A minibinder against the DNA-binding protein H-NS

The target is the DNA-binding protein H-NS from Burkholderiaceae.

Target sequence: MVSYQELLRQRLQLEADIAAARAAERRAVIAQIRRLMCEYRLTTRDVLPARASRRARPQQGPELYQDPVSGALWSGRGRPPRWLQGKERDLYRVSGGSGETVSE

Starting binder sequence: SEEAEAAADLNLDVSNMSEDEAKQPLGESLQFVLDFSKKNGDAPVSEKDNARFMRKAAVVIKALKRYGDLRRKRLANQ

Predicted complex (target, then binder):
Amino acid sequence: MVSYQELLRQRLQLEADIAAARAAERRAVIAQIRRLMCEYRLTTRDVLPARASRRARPQQGPELYQDPVSGALWSGRGRPPRWLQGKERDLYRVSGGSGETVSE
Amino acid sequence: SEEAEAAADLNLDVSNMSEDEAKQPLGESLQFVLDFSKKNGDAPVSEKDNARFMRKAAVVIKALKRYGDLRRKRLANQ
């Protein structure tokens, strides 16, 4: 009834089905993780390890200045923009203190 | 120096201690899960490697749910 060639075909098909099922489970788990992070408003940057790379990636620590009127941003590097020239930089500092969000 | 321990290693914000603790196991396991998915995609992997991935993912999901619970308690106390 069942030939050797048919058994071989069935084995190969079952192996493919198992691999597909495993991949589907991985995709489902990733989707659940993304959904939970979105629900709690977490980003990968919020939760990934910030070990010794804190200084190498100063996204939170760079001197960042913002004009509260226009919303213009300046990285603190190079020539200051017009809205900051002749003014006290500390008054416009945003990320120097880790960006205490003041959205009320 | 301003108490050089003010570095990121001292994430001991008083009002947020439980949330910071909930994030710790999340970071390492999440990195593994994301790297594994990016590396392998839908490709066949061994049963052992797949089991390892699923264990790490379960840790991430548990930590996310715990973080969500702590966050809800913090907001309820405000």

Everything said here about structures and binding outcomes comes from computational prediction, not from measurement.

Round 1. Carrying p.Gly27Ala/p.Phe53Arg/p.Gly68Arg, the binder is predicted to interact far more weakly with the target than the baseline, here the starting design. No reliable bound arrangement emerges. In the baseline, binder Gly27 makes a backbone-to-backbone hydrogen bond with target Val47, binder Phe53 lies against target Arg26 and Ile30, and binder Gly68 grazes target Tyr40. An arginine at 53 would bring positive charge beside target Arg26, a plausible liability, but the three replacements cannot be judged separately. None is kept.

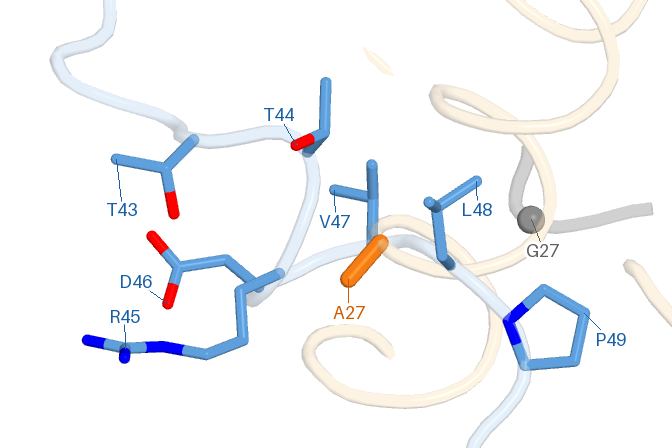
The site of p.Gly27Ala beside target Asp46, Val47 and Leu48, with the old side chain gray, the new one orange and target residues blue. Here and below, any dashes link polar atoms that lie close in one sampled model; the discussion ignores those that don't recur across predictions.

Round 2. When it comes to p.Leu30Phe, predicted binding stays about where it was. Binder Leu30, in helix 2, sits against target Met37, Val47 and Leu48. The larger phenylalanine keeps these partners and also reaches target Ile33 and Thr44, while binder Ser37 loses touch with target Ile30. This largely hydrophobic patch seems to have room for a ring without rewarding it, and leucine stays.

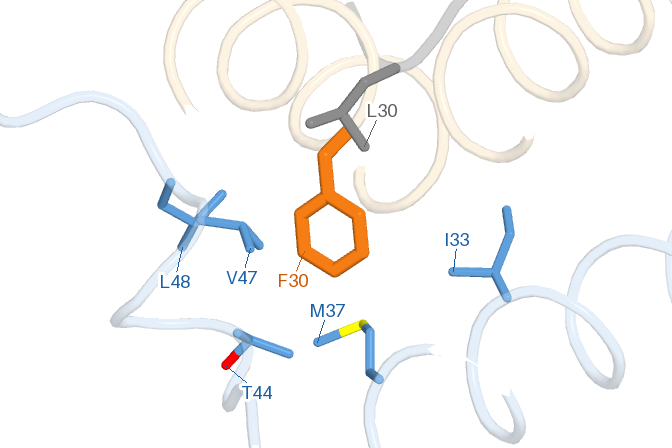
Replacement p.Leu30Phe among target Ile33, Met37, Thr44, Val47 and Leu48.

Round 3. If p.Phe53Tyr is made, the binder is expected to bind about equally well. In helix 3, the tyrosine still rests on target Arg26 and adds a hydrogen bond to its backbone, but exchanges target Ile30 for Val29. Binder Met54 gains a contact with target Glu25, and binder Ser37 loses target Ile30. The new bond may only repay the cost of taking a hydroxyl out of water. The baseline keeps phenylalanine.

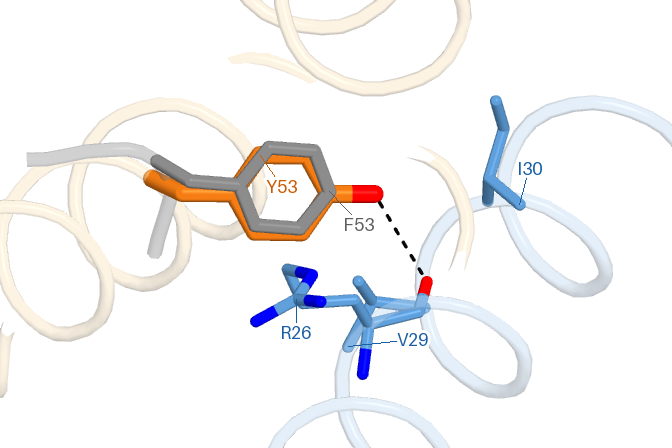
Replacement p.Phe53Tyr beside target Arg26, Val29 and Ile30.

Round 4. With p.Leu64Ile, the modelled interaction is stronger than that of the baseline. Leucine at this helix 3 position touches target Ile33, Leu36 and Met37; isoleucine gives up Ile33 and reaches Tyr40. Elsewhere, binder Lys23 gains a hydrogen bond to the backbone of target Asp46, and binder Gln31 and Phe53 meet target Pro49 and Val29, respectively. Binder Gly27 loses its bond to target Val47, while binder Met54 and Tyr67 draw back from target Val29 and Tyr40. Isoleucine is similarly hydrophobic but branches nearer the backbone, so its shape probably seats the binder a little differently. This design becomes the baseline.

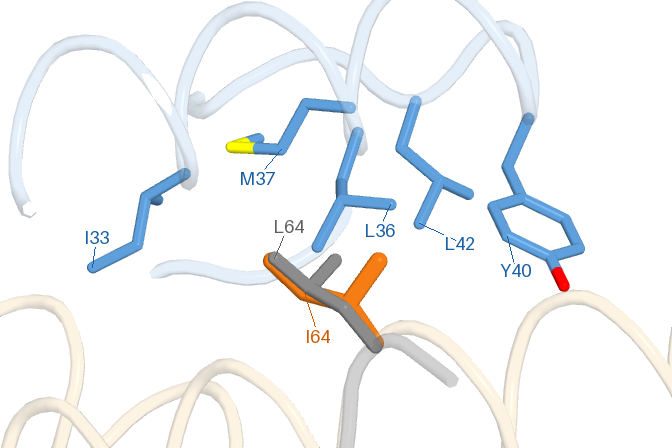
Replacement p.Leu64Ile near target Ile33, Leu36, Met37 and Tyr40.

Round 5. As for p.Phe36Leu, predicted binding gets worse. The ring of binder Phe36, in helix 2, lies against target Arg26, whereas leucine finds no lasting partner. Binder Met54 picks up target Glu25 and Val29, but binder Gln31, Asp42 and Phe53 lose target Pro49, Ala23 and Val29, respectively. An aromatic face suits an arginine's long chain and flat, charged tip, and the smaller leucine apparently cannot stand in for it. Phenylalanine is retained.

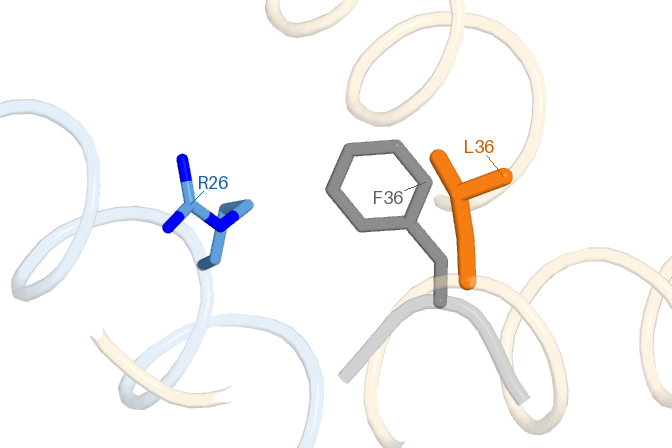
Replacement p.Phe36Leu next to target Arg26.

Round 6. If p.Leu30Ile is made, the binder is predicted to bind far worse. The side chain keeps target Met37 but trades Leu48 for Val47. Binder Lys23 loses its bond to target Asp46, and binder Leu26 and Ile64 separate from target Val47 and Met37. New contacts from binder Val33 to target Ile30 and binder Met54 to target Val29 do not compensate. Since phenylalanine is tolerated here, the trouble is probably branching close to the backbone, which may shorten the reach toward target Leu48. The replacement is dropped.

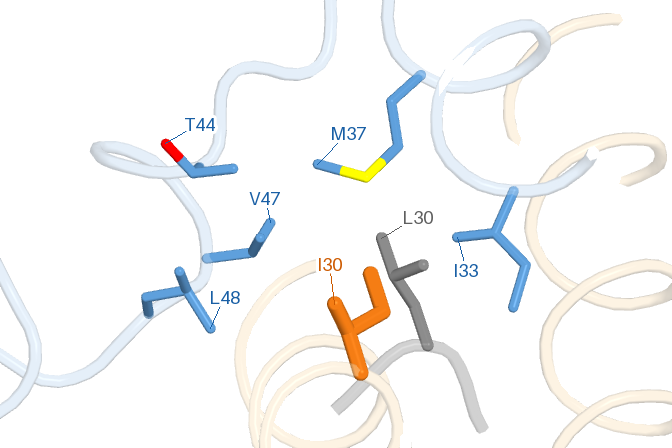
Replacement p.Leu30Ile facing target Met37, Val47 and Leu48.

Round 7. Carrying p.Leu30Phe/p.Val45His/p.Met54Val, the binder forms a weaker predicted interaction than the baseline. Binder Phe30 fills the same patch as in round 2. In the loop between helices 2 and 3, binder His45 hydrogen-bonds to target Arg26 and, through its backbone, to Arg22, both of which valine only brushes. Binder Val54 meets target Glu25. However, binder Gln31, Asp42 and Pro44 lose target Pro49, Ala23 and Ala19, respectively. The earlier tolerance of Phe30 casts suspicion on the other two replacements, though neither is isolated. The baseline stands.

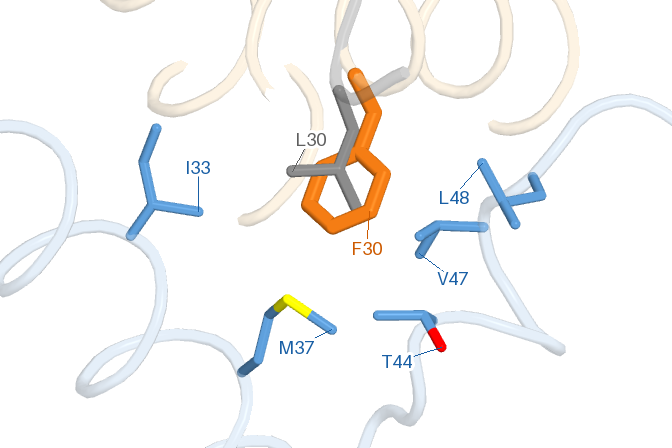
The p.Leu30Phe site with target Ile33, Met37, Thr44, Val47 and Leu48.

Round 8. Turning to p.Asp42Glu/p.Met54Trp/p.Val60Gln, predicted binding gets far worse, and the complex cannot be modelled with confidence. In the baseline, binder Asp42 touches target Ala23 and forms a salt bridge with Arg27, binder Met54 skims target Val29, and binder Val60 rests on target Ile33. A bulky tryptophan could crowd the interface, and polar glutamine is a poor partner for isoleucine, but these remain guesses. All three are discarded.

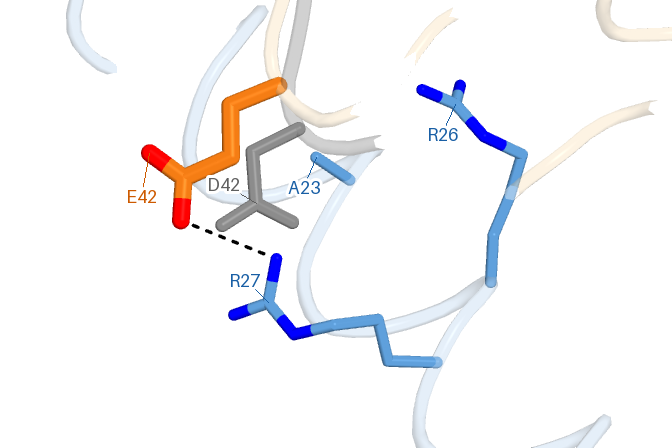
The p.Asp42Glu site near target Ala23, Arg26 and Arg27.

Round 9. If p.Glu28Asp/p.Leu34Gly/p.Asp42Glu is introduced, the binder is expected to bind better. In the loop, binder Glu42 preserves the salt bridge with target Arg27 and lies along that residue instead of Ala23. In helix 2, binder position 28 grazes target Pro49 both before and after, and binder Gly34 abandons leucine's faint contacts with target Ile30, Arg34 and Thr44. Binder Gln31 also loses its close contact with target Leu48. These contacts do not clearly explain the gain, and no single replacement can claim it. All three enter the baseline.

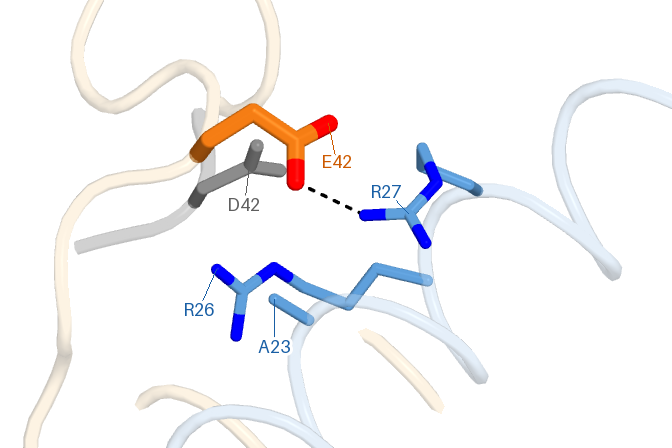
Replacement p.Asp42Glu with target Ala23, Arg26 and Arg27.

Round 10. With p.Lys65Asn, the computed interaction is far weaker than that of the baseline. Binder Lys65, in helix 3, leans on target Leu36, while asparagine only brushes Leu36 and Tyr40. Binder Arg71, Arg72 and Phe53 also lose target Leu42, Tyr40 and Val29, respectively. Lysine's long hydrocarbon stem probably serves as a hydrophobic surface that the short, polar asparagine cannot supply. Lysine stays.

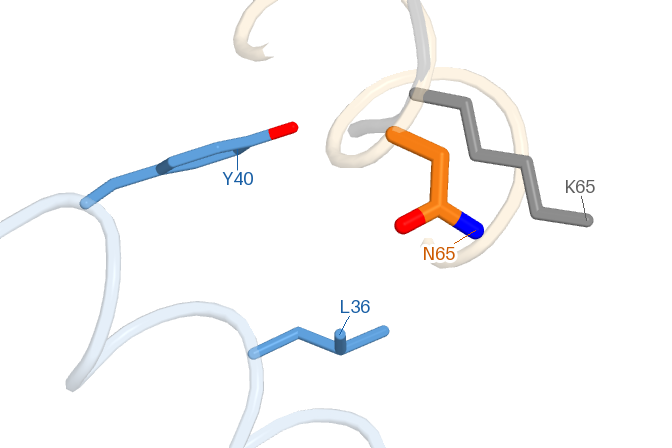
Replacement p.Lys65Asn beside target Leu36 and Tyr40.

Round 11. When it comes to p.Glu47Lys, modelled binding gets far worse. Both side chains, near the start of binder helix 3, touch target Arg22, and the only contact lost is between binder Phe53 and target Val29. That alone hardly explains so large a decline. Charge is a likelier cause, since a negative residue becomes positive beside an arginine-rich stretch of the target. The baseline is unchanged.

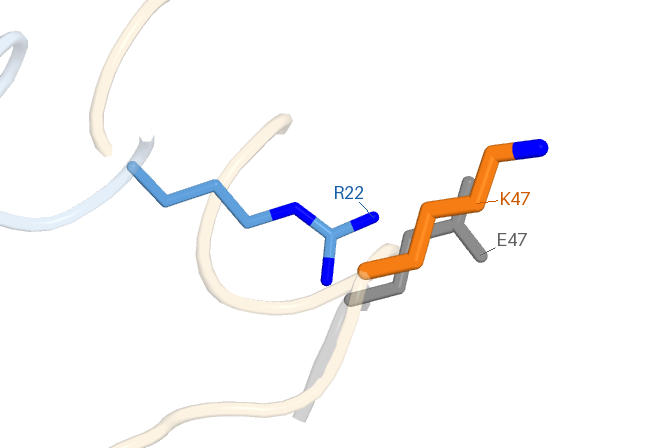
Replacement p.Glu47Lys next to target Arg22.

Round 12. If p.Glu42Asp/p.Val45Glu/p.Arg71Glu is made, the binder is predicted to bind far worse, with no dependable placement on the target. In the baseline, binder Glu42 pairs with target Arg27, binder Val45 lightly touches target Arg22 and Arg26, and binder Arg71 rests on target Leu42. Adding negative charge is evidently not enough to suit this arginine-rich target, although the responsible replacement is unknown. None is carried forward.

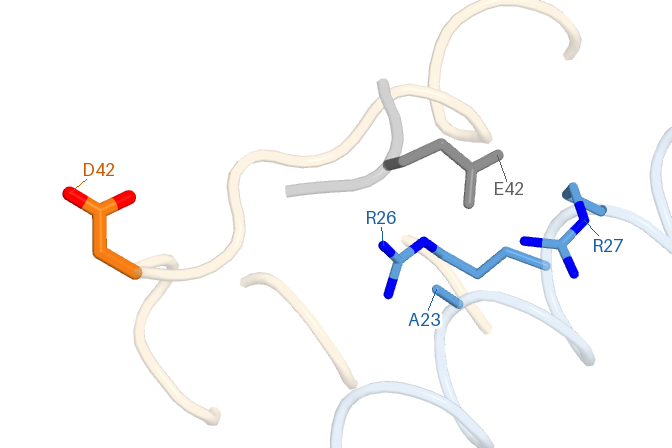
The p.Glu42Asp site beside target Ala23, Arg26 and Arg27.

Round 13. Carrying p.Gln31Phe, the binder has a far weaker predicted interaction than the baseline. Binder Gln31, in helix 2, only skirts target Leu48 and Pro49, and the ring achieves no more than a glancing contact with Pro49. Farther away, binder Glu42 loses its salt bridge with target Arg27, and binder Asn50 its hydrogen bond to target Arg26. Binder Val45 gains a backbone bond to target Arg22, and binder Met54 meets target Glu25 and Arg26. The ring may shift the binder at the expense of valuable polar pairings. Glutamine is kept.

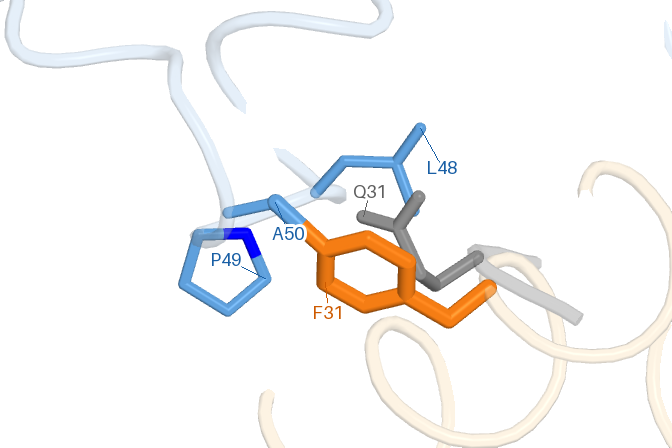
Replacement p.Gln31Phe near target Leu48, Pro49 and Ala50.

Round 14. As for p.Glu42Ala/p.Phe53Val/p.Ile64Tyr, predicted binding gets far worse, and no trustworthy complex results. Alanine cannot form the salt bridge with target Arg27. Valine shrinks the binder side chain covering target Arg26, Val29 and Ile30, and tyrosine enlarges the one fitted against target Leu36, Met37 and Tyr40. Any of these could be damaging, and the set is rejected.

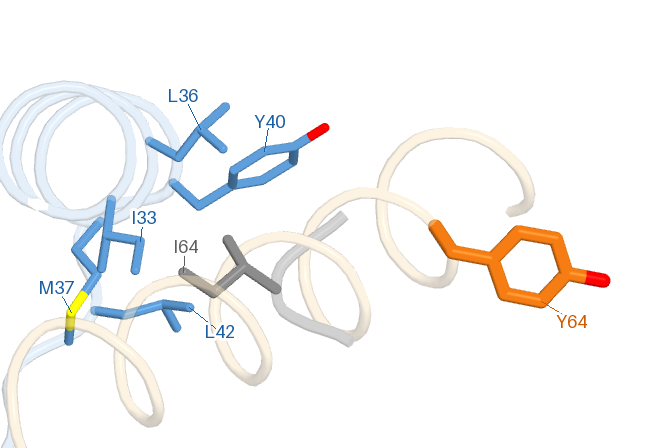
The p.Ile64Tyr site among target Ile33, Leu36, Met37, Tyr40 and Leu42.

Round 15. If p.Asp69Leu is made, the binder is expected to bind far worse. Binder Asp69, late in helix 3, sits against target Tyr40, which leucine scarcely reaches. Binder Phe53 loses target Val29, although binder Arg71 gains a salt bridge with target Asp46 and binder Met54 meets target Glu25. A carboxylate can accept a hydrogen bond from a tyrosine hydroxyl, so this position may favor polarity over hydrophobic bulk. Aspartate remains.

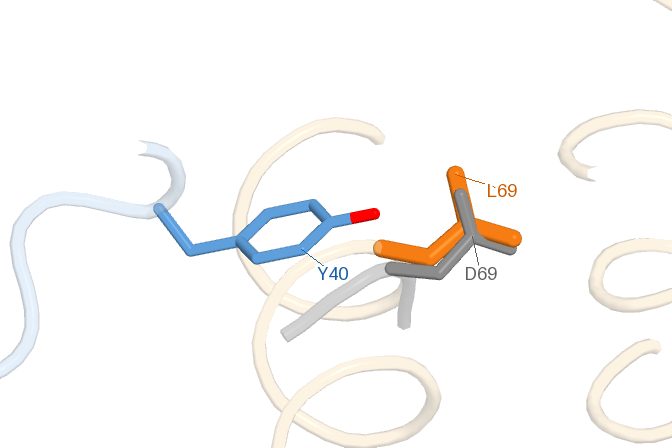
Replacement p.Asp69Leu beside target Tyr40.

Round 16. With p.Asn50Gln, the predicted interaction is stronger than that of the baseline. Binder Asn50, in helix 3, touches target Arg22 and hydrogen-bonds to Arg26. Glutamine keeps both interactions, lies against Arg26 as well, and adds hydrogen bonds to target Glu25 and the backbone of Arg22. Binder Val45 gains a backbone bond to target Arg22, while binder Glu47 loses contact with it. The extra methylene probably lets the amide, both a donor and an acceptor, reach oppositely charged neighbors. This becomes the baseline.

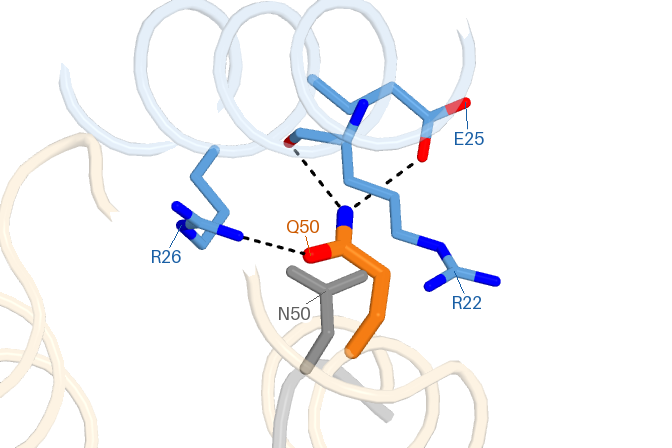
Replacement p.Asn50Gln among target Arg22, Glu25 and Arg26.

Round 17. Turning to p.Lys65Trp/p.Gly68Met/p.Asp69Met, computed binding gets far worse, leaving the binder without a credible bound position. In the baseline, binder Lys65 contacts target Leu36, binder Gly68 lies close to target Tyr40, and binder Asp69 now hydrogen-bonds to that tyrosine. Large hydrophobic side chains would remove this bond and might crowd the helix, consistent with round 15, but their effects cannot be separated. They are not kept.

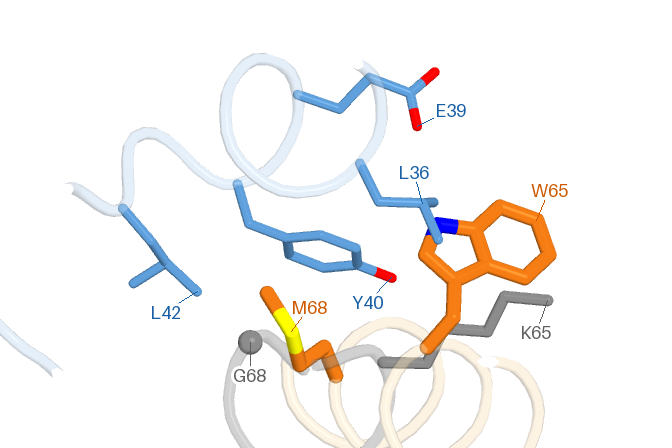
Replacements p.Lys65Trp and p.Gly68Met near target Leu36, Glu39, Tyr40 and Leu42.

Round 18. If p.Glu42Asp is made, the binder is predicted to bind about equally well. The shorter side chain touches target Ala23 again and maintains the salt bridge with Arg27. Charge thus appears to matter more than length here. This suggests that the gain in round 9 may owe more to positions 28 or 34, although the baseline has since changed. Glutamate stays.

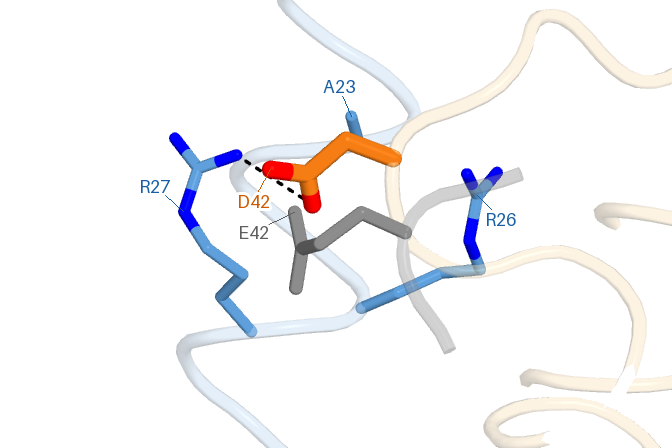
Replacement p.Glu42Asp with target Ala23, Arg26 and Arg27.

The best design overall is that of round 16, carrying p.Glu28Asp/p.Leu34Gly/p.Asp42Glu/p.Asn50Gln/p.Leu64Ile. Its interface is modelled with confidence, and it is predicted to bind far better than the starting design.

Final binder sequence: SEEAEAAADLNLDVSNMSEDEAKQPLGDSLQFVGDFSKKNGEAPVSEKDQARFMRKAAVVIKAIKRYGDLRRKRLANQ

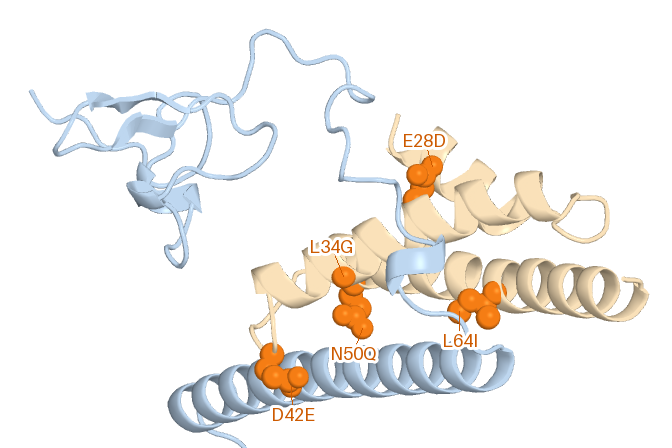
The whole final complex, with the target pale blue, the binder pale orange and the side chains that differ from the start as orange spheres.

Around target Arg22, Glu25, Arg26 and Arg27, the predictions favor a mixture of polar and aromatic partners. These are glutamine at binder position 50, either acidic residue at 42, phenylalanine at 36, and phenylalanine or tyrosine at 53. The backbone of binder Gly41, Ala43 and Val45 supplies further hydrogen bonds to target Arg26 and Arg22.

Along target Val29, Ile33, Leu36 and Met37, the favored surface is hydrophobic and closely fitted, formed by binder Met54, Ala57, Val60, Ile61, Ile64 and the stem of Lys65. Binder Leu26 and Leu30 extend it to target Val47 and Leu48. Shape matters at each site: isoleucine is preferred to leucine at binder position 64, while leucine or phenylalanine is preferred to isoleucine at 30. Near target Tyr40 and Leu42, the models favor keeping binder Asp69, with Tyr67, Arg71 and Arg72 completing the contact.

The predictions argue against lysine at binder position 47, a smaller aliphatic side chain at 36, a short polar one at 65, and added hydrophobic bulk at 31 or 69. They favor modest changes in reach or shape that preserve the pairings with the target's arginines, since new contacts alone do not reliably improve modelled binding.